The target is an HTH domain-containing protein from Natronomonas, possibly a single domain of it.

Target sequence: MLRGIDAKTARGDDAAMVNVADRVDLVGEITVYVREDPPSYVSDRQRAVHEVFETLEAAGVLDPVPVVEWPEQVTSSAGEDAEPPLETYREFVDAVGRRALEPFFERRAATGSTDSIVELPAVCIALRADGAVRGLYPCWQEGTHHSIEDCIAALSRGDDIANVDPDR

Starting nanobody binder, numbered sequentially along the chain: QVQLVESGGGLVQPGGSLRLSCVDSRSSSDIILENWYRQAPGKERELVAALLIGGRIVYADSVKGRFTISRDNAKNTVYLQMRDLKPEDTAVYYCNLLDLDSLETSPWGQGTQVTVSS

In silico complex, binder last:
Amino acid sequence: MLRGIDAKTARGDDAAMVNVADRVDLVGEITVYVREDPPSYVSDRQRAVHEVFETLEAAGVLDPVPVVEWPEQVTSSAGEDAEPPLETYREFVDAVGRRALEPFFERRAATGSTDSIVELPAVCIALRADGAVRGLYPCWQEGTHHSIEDCIAALSRGDDIANVDPDR
Amino acid sequence: QVQLVESGGGLVQPGGSLRLSCVDSRSSSDIILENWYRQAPGKERELVAALLIGGRIVYADSVKGRFTISRDNAKNTVYLQMRDLKPEDTAVYYCNLLDLDSLETSPWGQGTQVTVSS
């Protein structure tokens, strides 16, 4: 609940940010995924997300959150070594199912091939604990859009962001 | 086009008080993070105070107990009440709004200068 004020002994100009009493009690690690080389309209949204996380980190609500760039799309090829973005997509499919992802991870068949092309969203947030995805945004579950905005608002309130049922 | 206007800065003696204001002409959301940052010459911009969702408030250690952030929803104004000002508080102060409903931020304004000297 409360994180005790650890008054680090500081000499000179080193001042520590005092953590807010309602720090998120987060079980796991957050990763933010953003699209590399975005067009300007995507770049503005990604910048806003970056600024929100910087504010939450500076406020002591979150520890520093890694940001990973990923491409606009990946191609799923049978029998090929998977590159990290494709491995990540498959990990998310295993966690929530393809139907939960398809509104935001749009799939299409590659012309003249058995391959699938998956468009990755401009922003994605994942929470992982014990080697498993426990939270994933955006996704569609049971008629409800679990949006990036919902995730960020929850973090700002100190609420849990786990939305993945590990047993189902 | 949203523009934040900071005001209320000035020259004060050590121990003095100032109240900074930040007016947002567009406010329509209840899910907004309101922040005050400051930047002293030759230093990076640093967070001074944040008003988070749910009434949670954070202050930088260097201003805790001396500064108070607040909001008047009827006027769409965020305040930073500064008391017991010290020379090290000298900086340009900026407000920043993050609208979490739309993931929109306001551009940085011109800021308001606070100078604490005898």
């Amino acid at each position: 609940m409360l994180r005790g004020i650890d008054a680090k002994t500081a000499r000179g100009d080193d001042a520590a940010m005092v953590n807010v009493a309602d720090r998120v009690d987060l079980v796991g690690e957050i990763t933010v995924y953003v699209r590399e080389d975005p067009p300007s309209y995507v770049s503005d949204r990604q910048r806003a997300v970056h600024e929100v996380f910087e504010t939450l980190e500076a406020a002591g609500v979150l520890d520093p959150v890694p940001v990973v760039e990923w491409p606009e799309q990946v191609t799923s090829s049978a029998g090929e070594d998977a590159e990290p973005p494709l491995e990540t997509y498959r990990e998310f499919v295993d966690a929530v199912g393809r139907r939960a992802l398809e509104p935001f991870f749009e799939r299409r068949a590659a012309t003249g091939s058995t391959d699938s092309i998956v468009e990755l969203p401009a922003v994605c947030i994942a929470l992982r604990a014990d080697g498993a995805v426990r939270g994933l945004y955006p996704c569609w579950q049971e008629g409800t859009h679990h949006s990036i905005e919902d995730c960020i608002a929850a973090l700002s309130r100190g609420d849990d962001i786990a939305n993945v049922d590990p047993d189902r | 086009q949203v523009q934040l206007v900071e005001s209320g800065g000035g020259l004060v003696q050590p121990g003095g008080s100032l109240r900074l204001s930040c007016v947002d002409s567009r406010s329509s959301s209840d899910i907004i993070l309101e922040n005050w940052y400051r930047q002293a010459p030759g230093k990076e911009r640093e967070l001074v105070a944040a008003l988070l969702i749910g009434g949670r408030i954070v202050y930088a250690d260097s201003v805790k107990g001396r500064f108070t952030i607040s909001r008047d929803n009827a006027k769409n104004t965020v305040y930073l009440q500064m008391r017991d000002l010290k020379p090290e508080d000298t900086a340009v102060y900026y407000c920043n709004l993050l609208d979490l409903d739309s993931l929109e931020t306001s551009p940085w304004g011109q800021g308001t200068q606070v100078t604490v000297s005898s």

Every structure and outcome here is computed, and none has been confirmed by experiment.

## Trial 1

Do L52Q, V58Y and T105E leave the target bound more firmly than the starting design does?

Prediction: No, far less firmly. The variant has no reliable placement, so its contacts are unknown. Originally, binder Leu52 grazes target Val61 and Ser156, Val58 rests on target Ala59, and Thr105 hydrogen-bonds to target Glu51. A glutamate at 105 could repel Glu51, though any of the three substitutions may contribute. None is kept.

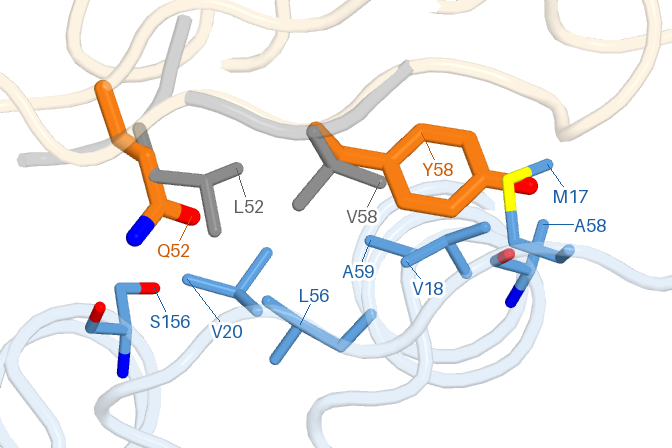
L52Q and V58Y overlaid on the earlier pose near target Leu56, Ala59 and Ser156, with old side chains gray, new ones orange and target residues blue. Throughout, dashed lines are the polar contacts of just the one model drawn; a bond that most other predictions lack is treated as absent in the text.

## Trial 2

With L33I and I57V, does binding drop?

Prediction: No, it holds about steady. Binder residue 33 brushes target Ser156 either way. The binder repositions, and Val57 leans on target Val20, which Ile57 only skims, while forming backbone hydrogen bonds with target Asn19 and Ala21. The extra contacts bring no clear gain, and the starting design remains the running best.

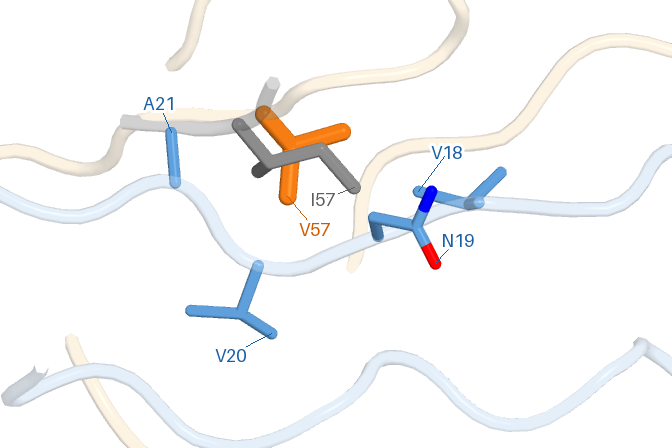
I57V beside target Asn19, Val20 and Ala21, with the old binder overlaid on the new pose.

## Trial 3

Do I53S and Y59F weaken or strengthen the association?

Prediction: They weaken it, and no dependable complex emerges. Binder Ile53 in CDR2 lies against target Ala153, Ser156 and Arg157, whereas Tyr59 hardly reaches target Met17. Small, polar serine probably leaves the first patch uncovered, although the substitutions are not tested separately. Both are discarded.

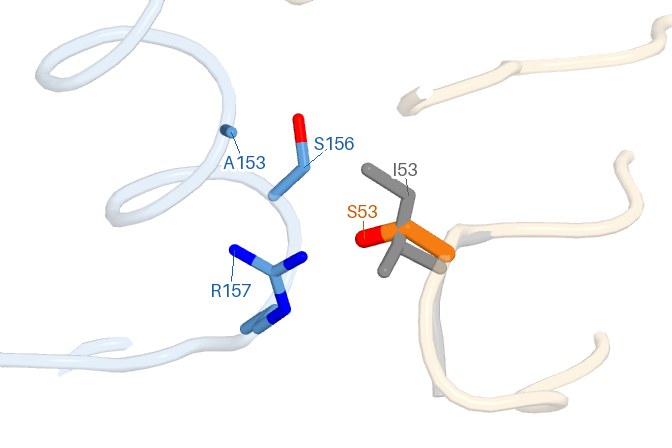
I53S overlaid on the earlier pose, by target Ala153, Ser156 and Arg157.

## Trial 4

Is the target held more firmly with R56N, V58F and L98N?

Prediction: No, less firmly, and the binding mode becomes uncertain. In the running best, binder Arg56 hydrogen-bonds to the backbone of target Asp22 and Ser156, Val58 meets target Ala59, and Leu98 covers target Glu51 and Val52. Polar asparagine may be a poor partner for that valine, but the loss belongs to the whole set, which is dropped.

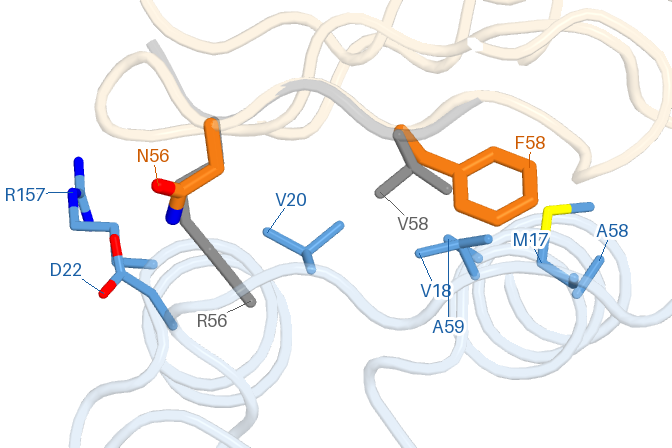
R56N and V58F overlaid on the earlier pose, near target Asp22, Ala59 and Arg157.

## Trial 5

Judge the L100P variant: does binding drop?

Prediction: Yes, it drops, and the binder cannot be placed with assurance. Its Leu100 in CDR3 normally sits against Ile152 and Ala153 on a target helix. Proline has less reach and restricts the backbone, so it may both uncover this nonpolar patch and distort the loop. Leucine stays.

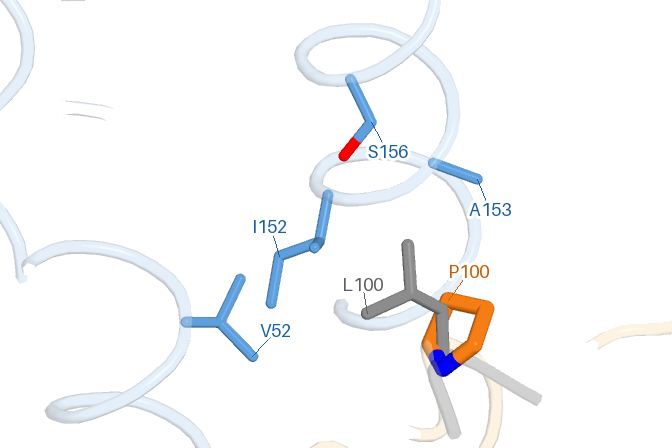
L100P overlaid on the earlier pose, by target Ile152 and Ala153.

## Trial 6

Do I53L and L98I loosen or tighten the association?

Prediction: They tighten it. Binder residue 53 still meets target Ala153, Ser156 and Arg157, and residue 98 still meets target Glu51 and Val52. Unchanged partners do not explain the gain, though moving a branch point may improve the fit at either site. Both substitutions enter the running best.

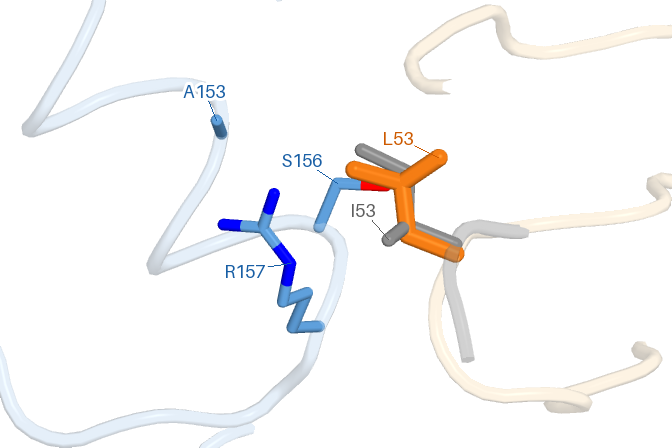
I53L against target Ala153, Ser156 and Arg157, with the old binder overlaid on the new pose.

## Trial 7

I'm curious: do L52F, G55D and T105R give a firmer hold than the running best?

Prediction: No, a less firm one. Binder Phe52 reaches target Thr55, Leu56 and Ser156, Asp55 grazes target Asn19, and Arg105 replaces a hydrogen bond to target Glu51 with a salt bridge. However, the binder moves, separating its Leu47 from target Ala58 and its Leu100 from target Ile152. Those losses, or the charge at 55 against an acidic target, may outweigh the gains. The set is rejected.

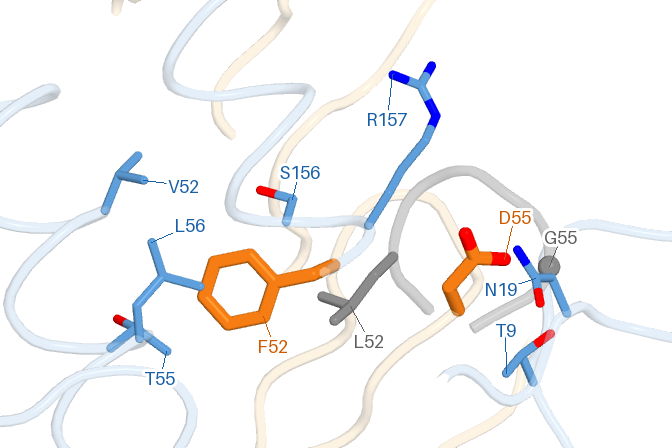
L52F and G55D near target Asn19, Thr55, Leu56 and Ser156.

## Trial 8

Does binding fall with L52I and G54D?

Prediction: Yes, it falls. Binder Ile52 engages target Thr55, Leu56 and Ser156, and Asp54 lies against target Arg157 without a salt bridge. The binder reorients, again losing the contacts of its Leu47 with target Ala58 and its Leu100 with target Ile152. As in trial 7, aspartate replaces a CDR2 glycine, which may strain the turn. Neither substitution is retained.

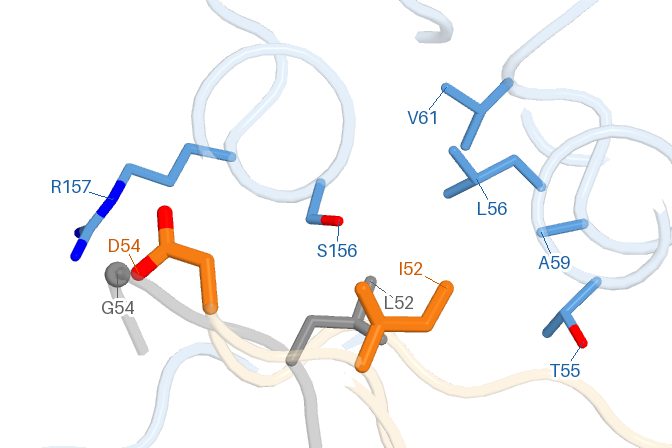
L52I and G54D near target Thr55, Leu56, Ser156 and Arg157.

## Trial 9

Does the L100F, T105S variant weaken or strengthen the association?

Prediction: It weakens it. Binder Phe100 touches target Ala153 as well as Ile152. Ser105 keeps the hydrogen bond to target Glu51 and adds one to Arg47, but lacks threonine's packing against Glu51. That loss or an awkward fit of the ring could be responsible; the contacts do not settle it. The running best stands.

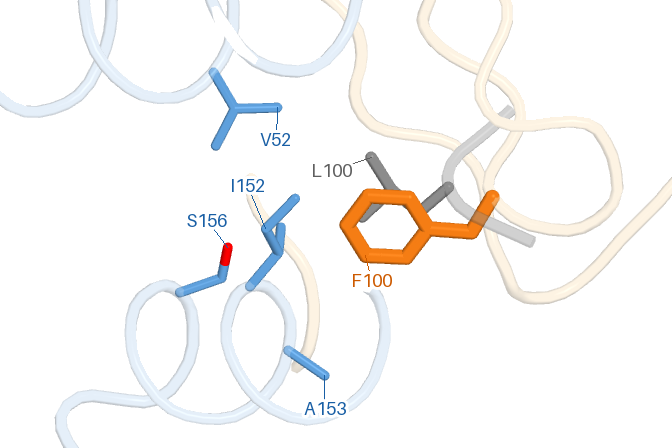
L100F beside target Ile152 and Ala153.

## Trial 10

Does R56N alone leave the target bound more firmly?

Prediction: No, about as firmly. Binder Arg56 lies along target Arg157 and hydrogen-bonds to the backbone of Ser156, while the shorter Asn56 bonds to the backbone of target Ala21 instead. A positive charge therefore seems dispensable here, which shifts suspicion in trial 4 toward the other substitutions. Arginine is retained.

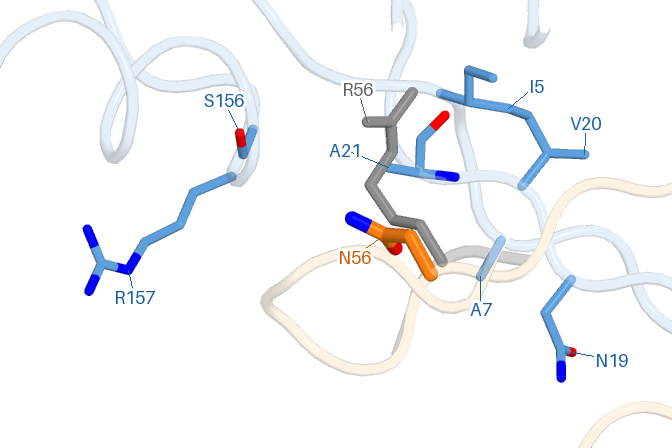
R56N near target Ala21, Ser156 and Arg157.

## Trial 11

Judge R56K with I98M: does binding decline?

Prediction: Yes, it declines, with no trustworthy arrangement of the complex. Lysine keeps the charge of binder Arg56 but lacks the flat group that could stack on target Arg157. Flexible methionine replaces the branched Ile98 over target Glu51 and Val52. Since position 56 tolerates asparagine, methionine is a plausible cause, though lysine is not cleared. Both are set aside.

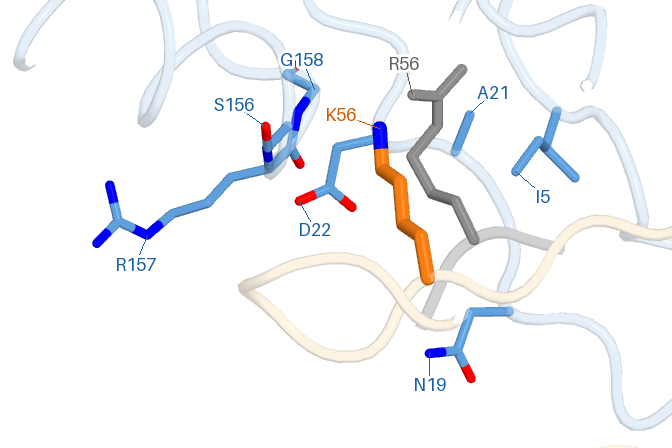
R56K near target Asp22, Ser156 and Arg157.

## Trial 12

Do V58F, Y59L and D101S weaken or strengthen the association?

Prediction: They strengthen it. Binder Phe58 covers target Ala58 and Ala59, where valine reaches only Ala59, and small alanines plausibly leave room for a ring. Binder residue 59 makes no lasting contact in either form. Ser101 skims target Glu149 as aspartate does, but may relieve charge repulsion. Credit cannot be divided, and all three carry forward.

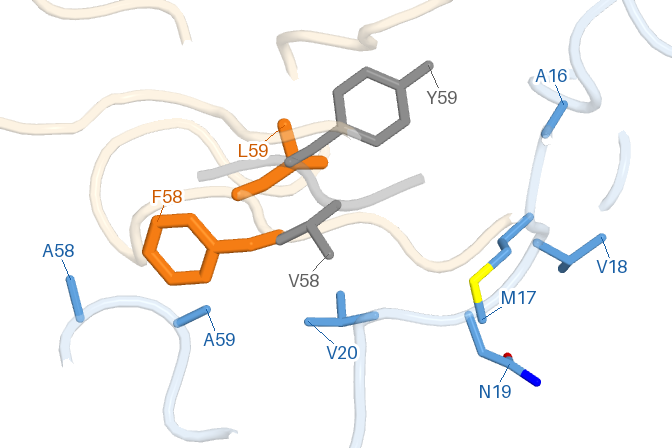
V58F and Y59L near target Val18, Ala58 and Ala59.

## Trial 13

Would L53F and E104Q bind the target more firmly than the running best?

Prediction: No, less firmly. Binder Phe53 keeps target Arg157 but gives up leucine's contacts with Ala153 and Ser156. The binder shifts, and its Arg56 also leaves Arg157. Binder residue 104 only brushes target Ala48 before and after, so an oversized ring at 53 is the likelier cause. Neither is adopted.

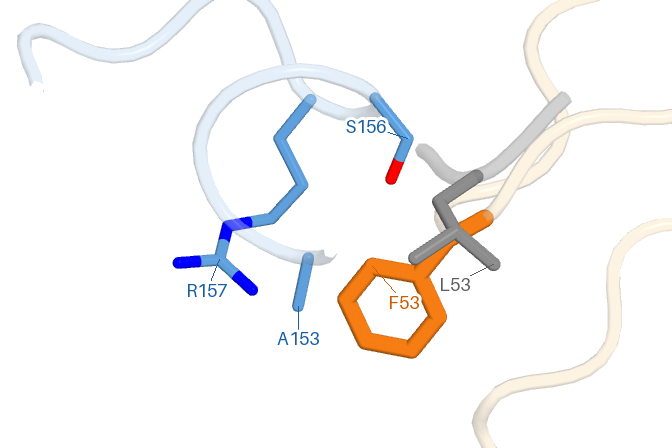
L53F by target Ala153, Ser156 and Arg157.

## Trial 14

With L33M, L52F and N96S, does binding drop?

Prediction: No, it climbs. Binder Met33 extends from target Val52 to Thr55 and Leu56. Phe52 turns leucine's glancing contacts into packing against target Val20, Thr55, Leu56 and Ala59, and Ser96 gains a hydrogen bond to target Glu51. The binder resettles, losing some bonds to target Ala21 and Asp22, but fuller coverage of the helix seems to compensate. L52F also appears in the weaker trial 7 variant, so its companions evidently matter. All three join the running best.

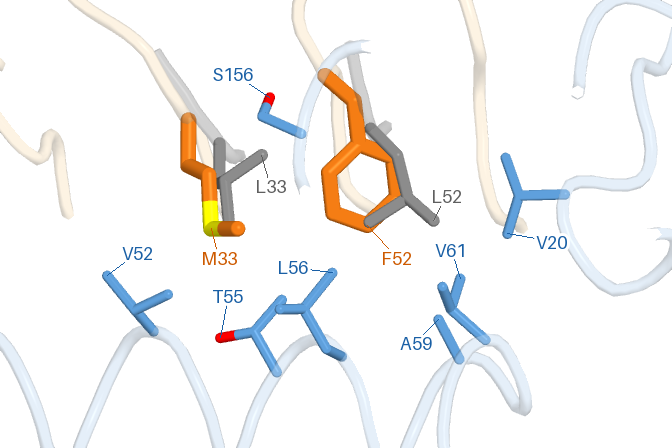
L52F and L33M near target Val52, Thr55, Leu56 and Ala59.

## Trial 15

Does I31S weaken or strengthen the association?

Prediction: It strengthens it, although neither side chain at this CDR1 position holds onto the target. The binder adjusts so that its Phe52 adds target Ala21 and Val61, and its Gly54 backbone hydrogen-bonds to target Asn19, while its Ile32 leaves target Ile152 and Ser156. The benefit appears indirect, perhaps through the shape of the loop. Ser31 is kept.

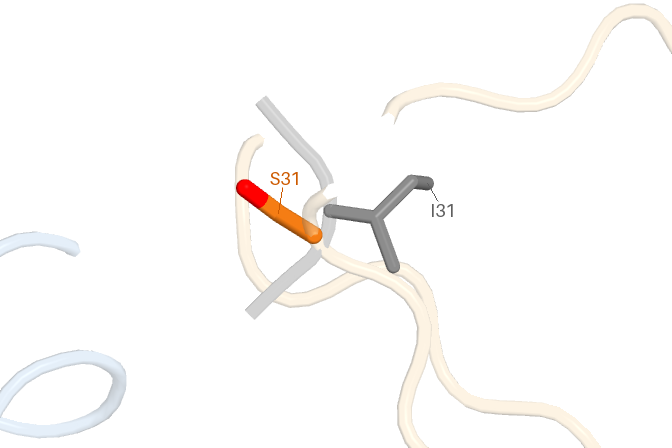
I31S, with no target residue near enough to be drawn.

## Trial 16

Do E34A and S102T leave the target more firmly bound?

Prediction: Yes, more firmly. Binder residue 34 has no persistent contact either way, and Thr102 only skims target Arg45 and Glu149. Nearby, binder Asn35 gains hydrogen bonds to target Glu51 and Thr55, while binder Tyr37 loses its bond to Thr55. Removing a glutamate may help Asn35 settle or reduce repulsion from the acidic target, but neither substitution is isolated. Both carry forward.

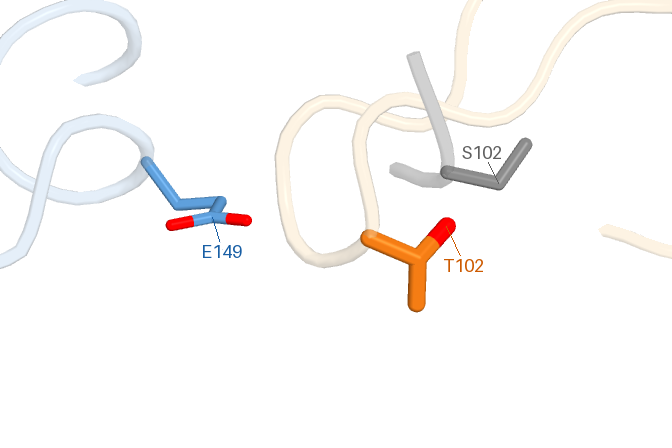
S102T next to target Glu149.

## Trial 17

Judge F52I with G55H: does binding drop?

Prediction: No, it holds about steady. Binder Ile52 retains target Thr55, Leu56 and Ser156 but loses the ring's reach to Ala21, Ala59 and Val61. His55 just brushes target Met17. New contacts elsewhere, including binder Met33 with target Leu56 and binder Ile98 with target Ala48, may offset the losses. The running best is unchanged.

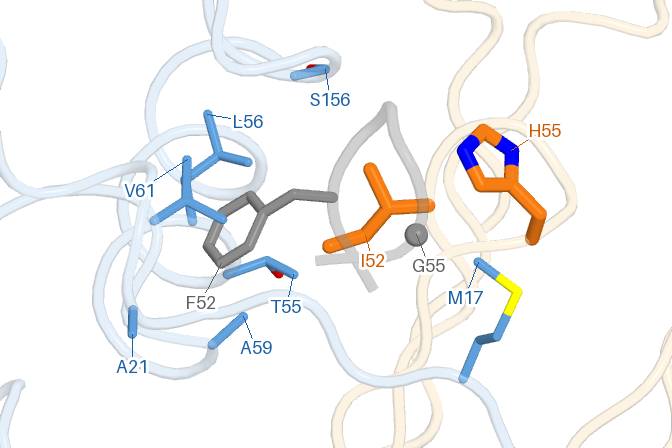
F52I and G55H near target Met17, Thr55, Leu56 and Val61.

## Trial 18

Does I57Y weaken or strengthen the association?

Prediction: It does neither to any clear degree. Binder Ile57 rests on target Val18 and pairs its backbone with target Asn19 and Ala21. Tyr57 lacks those hydrogen bonds but lies across Val18 and Asn19. Together with trial 2, this suggests the target loop accepts several arrangements. Isoleucine stays.

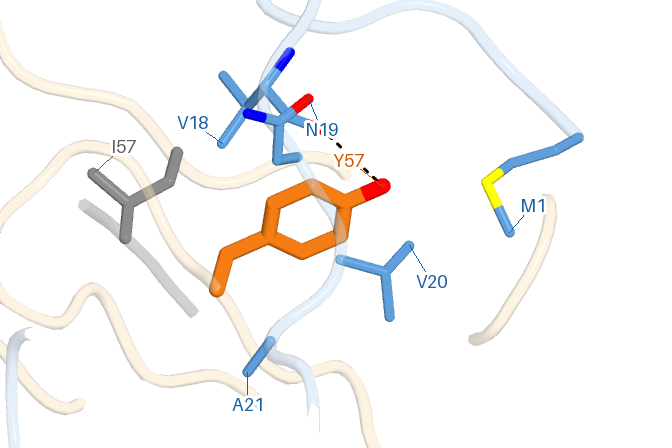
I57Y beside target Val18, Asn19 and Ala21.

## The resulting design

The best design overall comes from trial 16. It carries I31S, L33M, E34A, L52F, I53L, V58F, Y59L, N96S, L98I, D101S and S102T, and is predicted to bind far better than the start, with a confidently modelled interface.

Final sequence: QVQLVESGGGLVQPGGSLRLSCVDSRSSSDSIMANWYRQAPGKERELVAALFLGGRIFLADSVKGRFTISRDNAKNTVYLQMRDLKPEDTAVYYCSLIDLSTLETSPWGQGTQVTVSS

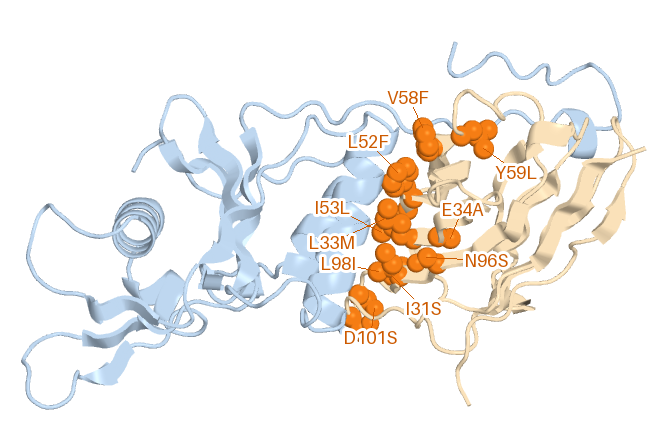
The whole final complex, with the target pale blue, the binder pale orange and side chains that differ from the start as orange spheres.

## What this target wants

The predictions favor nonpolar coverage of two target helices. On the first, binder Met33 and Ile98 cover target Val52, Phe52 spreads over target Thr55, Leu56 and Ala59, and Phe58 lies on target Ala58 and Ala59. Isoleucine can also serve at 52 in a suitable context. On the second, medium-sized aliphatic side chains are favored: binder Leu53 meets target Ala153, Ser156 and Arg157, while Leu100 and Leu103 gather around target Ile152.

Neutral hydrogen-bond donors suit target Glu51, supplied by binder Asn35, Tyr37 and Ser96. Binder positions 56 and 57 meet the target loop from Val18 to Asp22 and tolerate some variety, and framework Arg83 forms a salt bridge with target Asp14. Away from the contacts, serine at binder position 31 is favored over isoleucine.

The predictions disfavor proline at binder position 100. With less certainty, because they come in combinations, they also disfavor serine or phenylalanine at 53, phenylalanine at 100, asparagine or methionine at 98, aspartate at 54 or 55, and replacing Thr105. Extra contacts, even a salt bridge, do not ensure better predicted binding, particularly when the binder moves and gives up existing packing.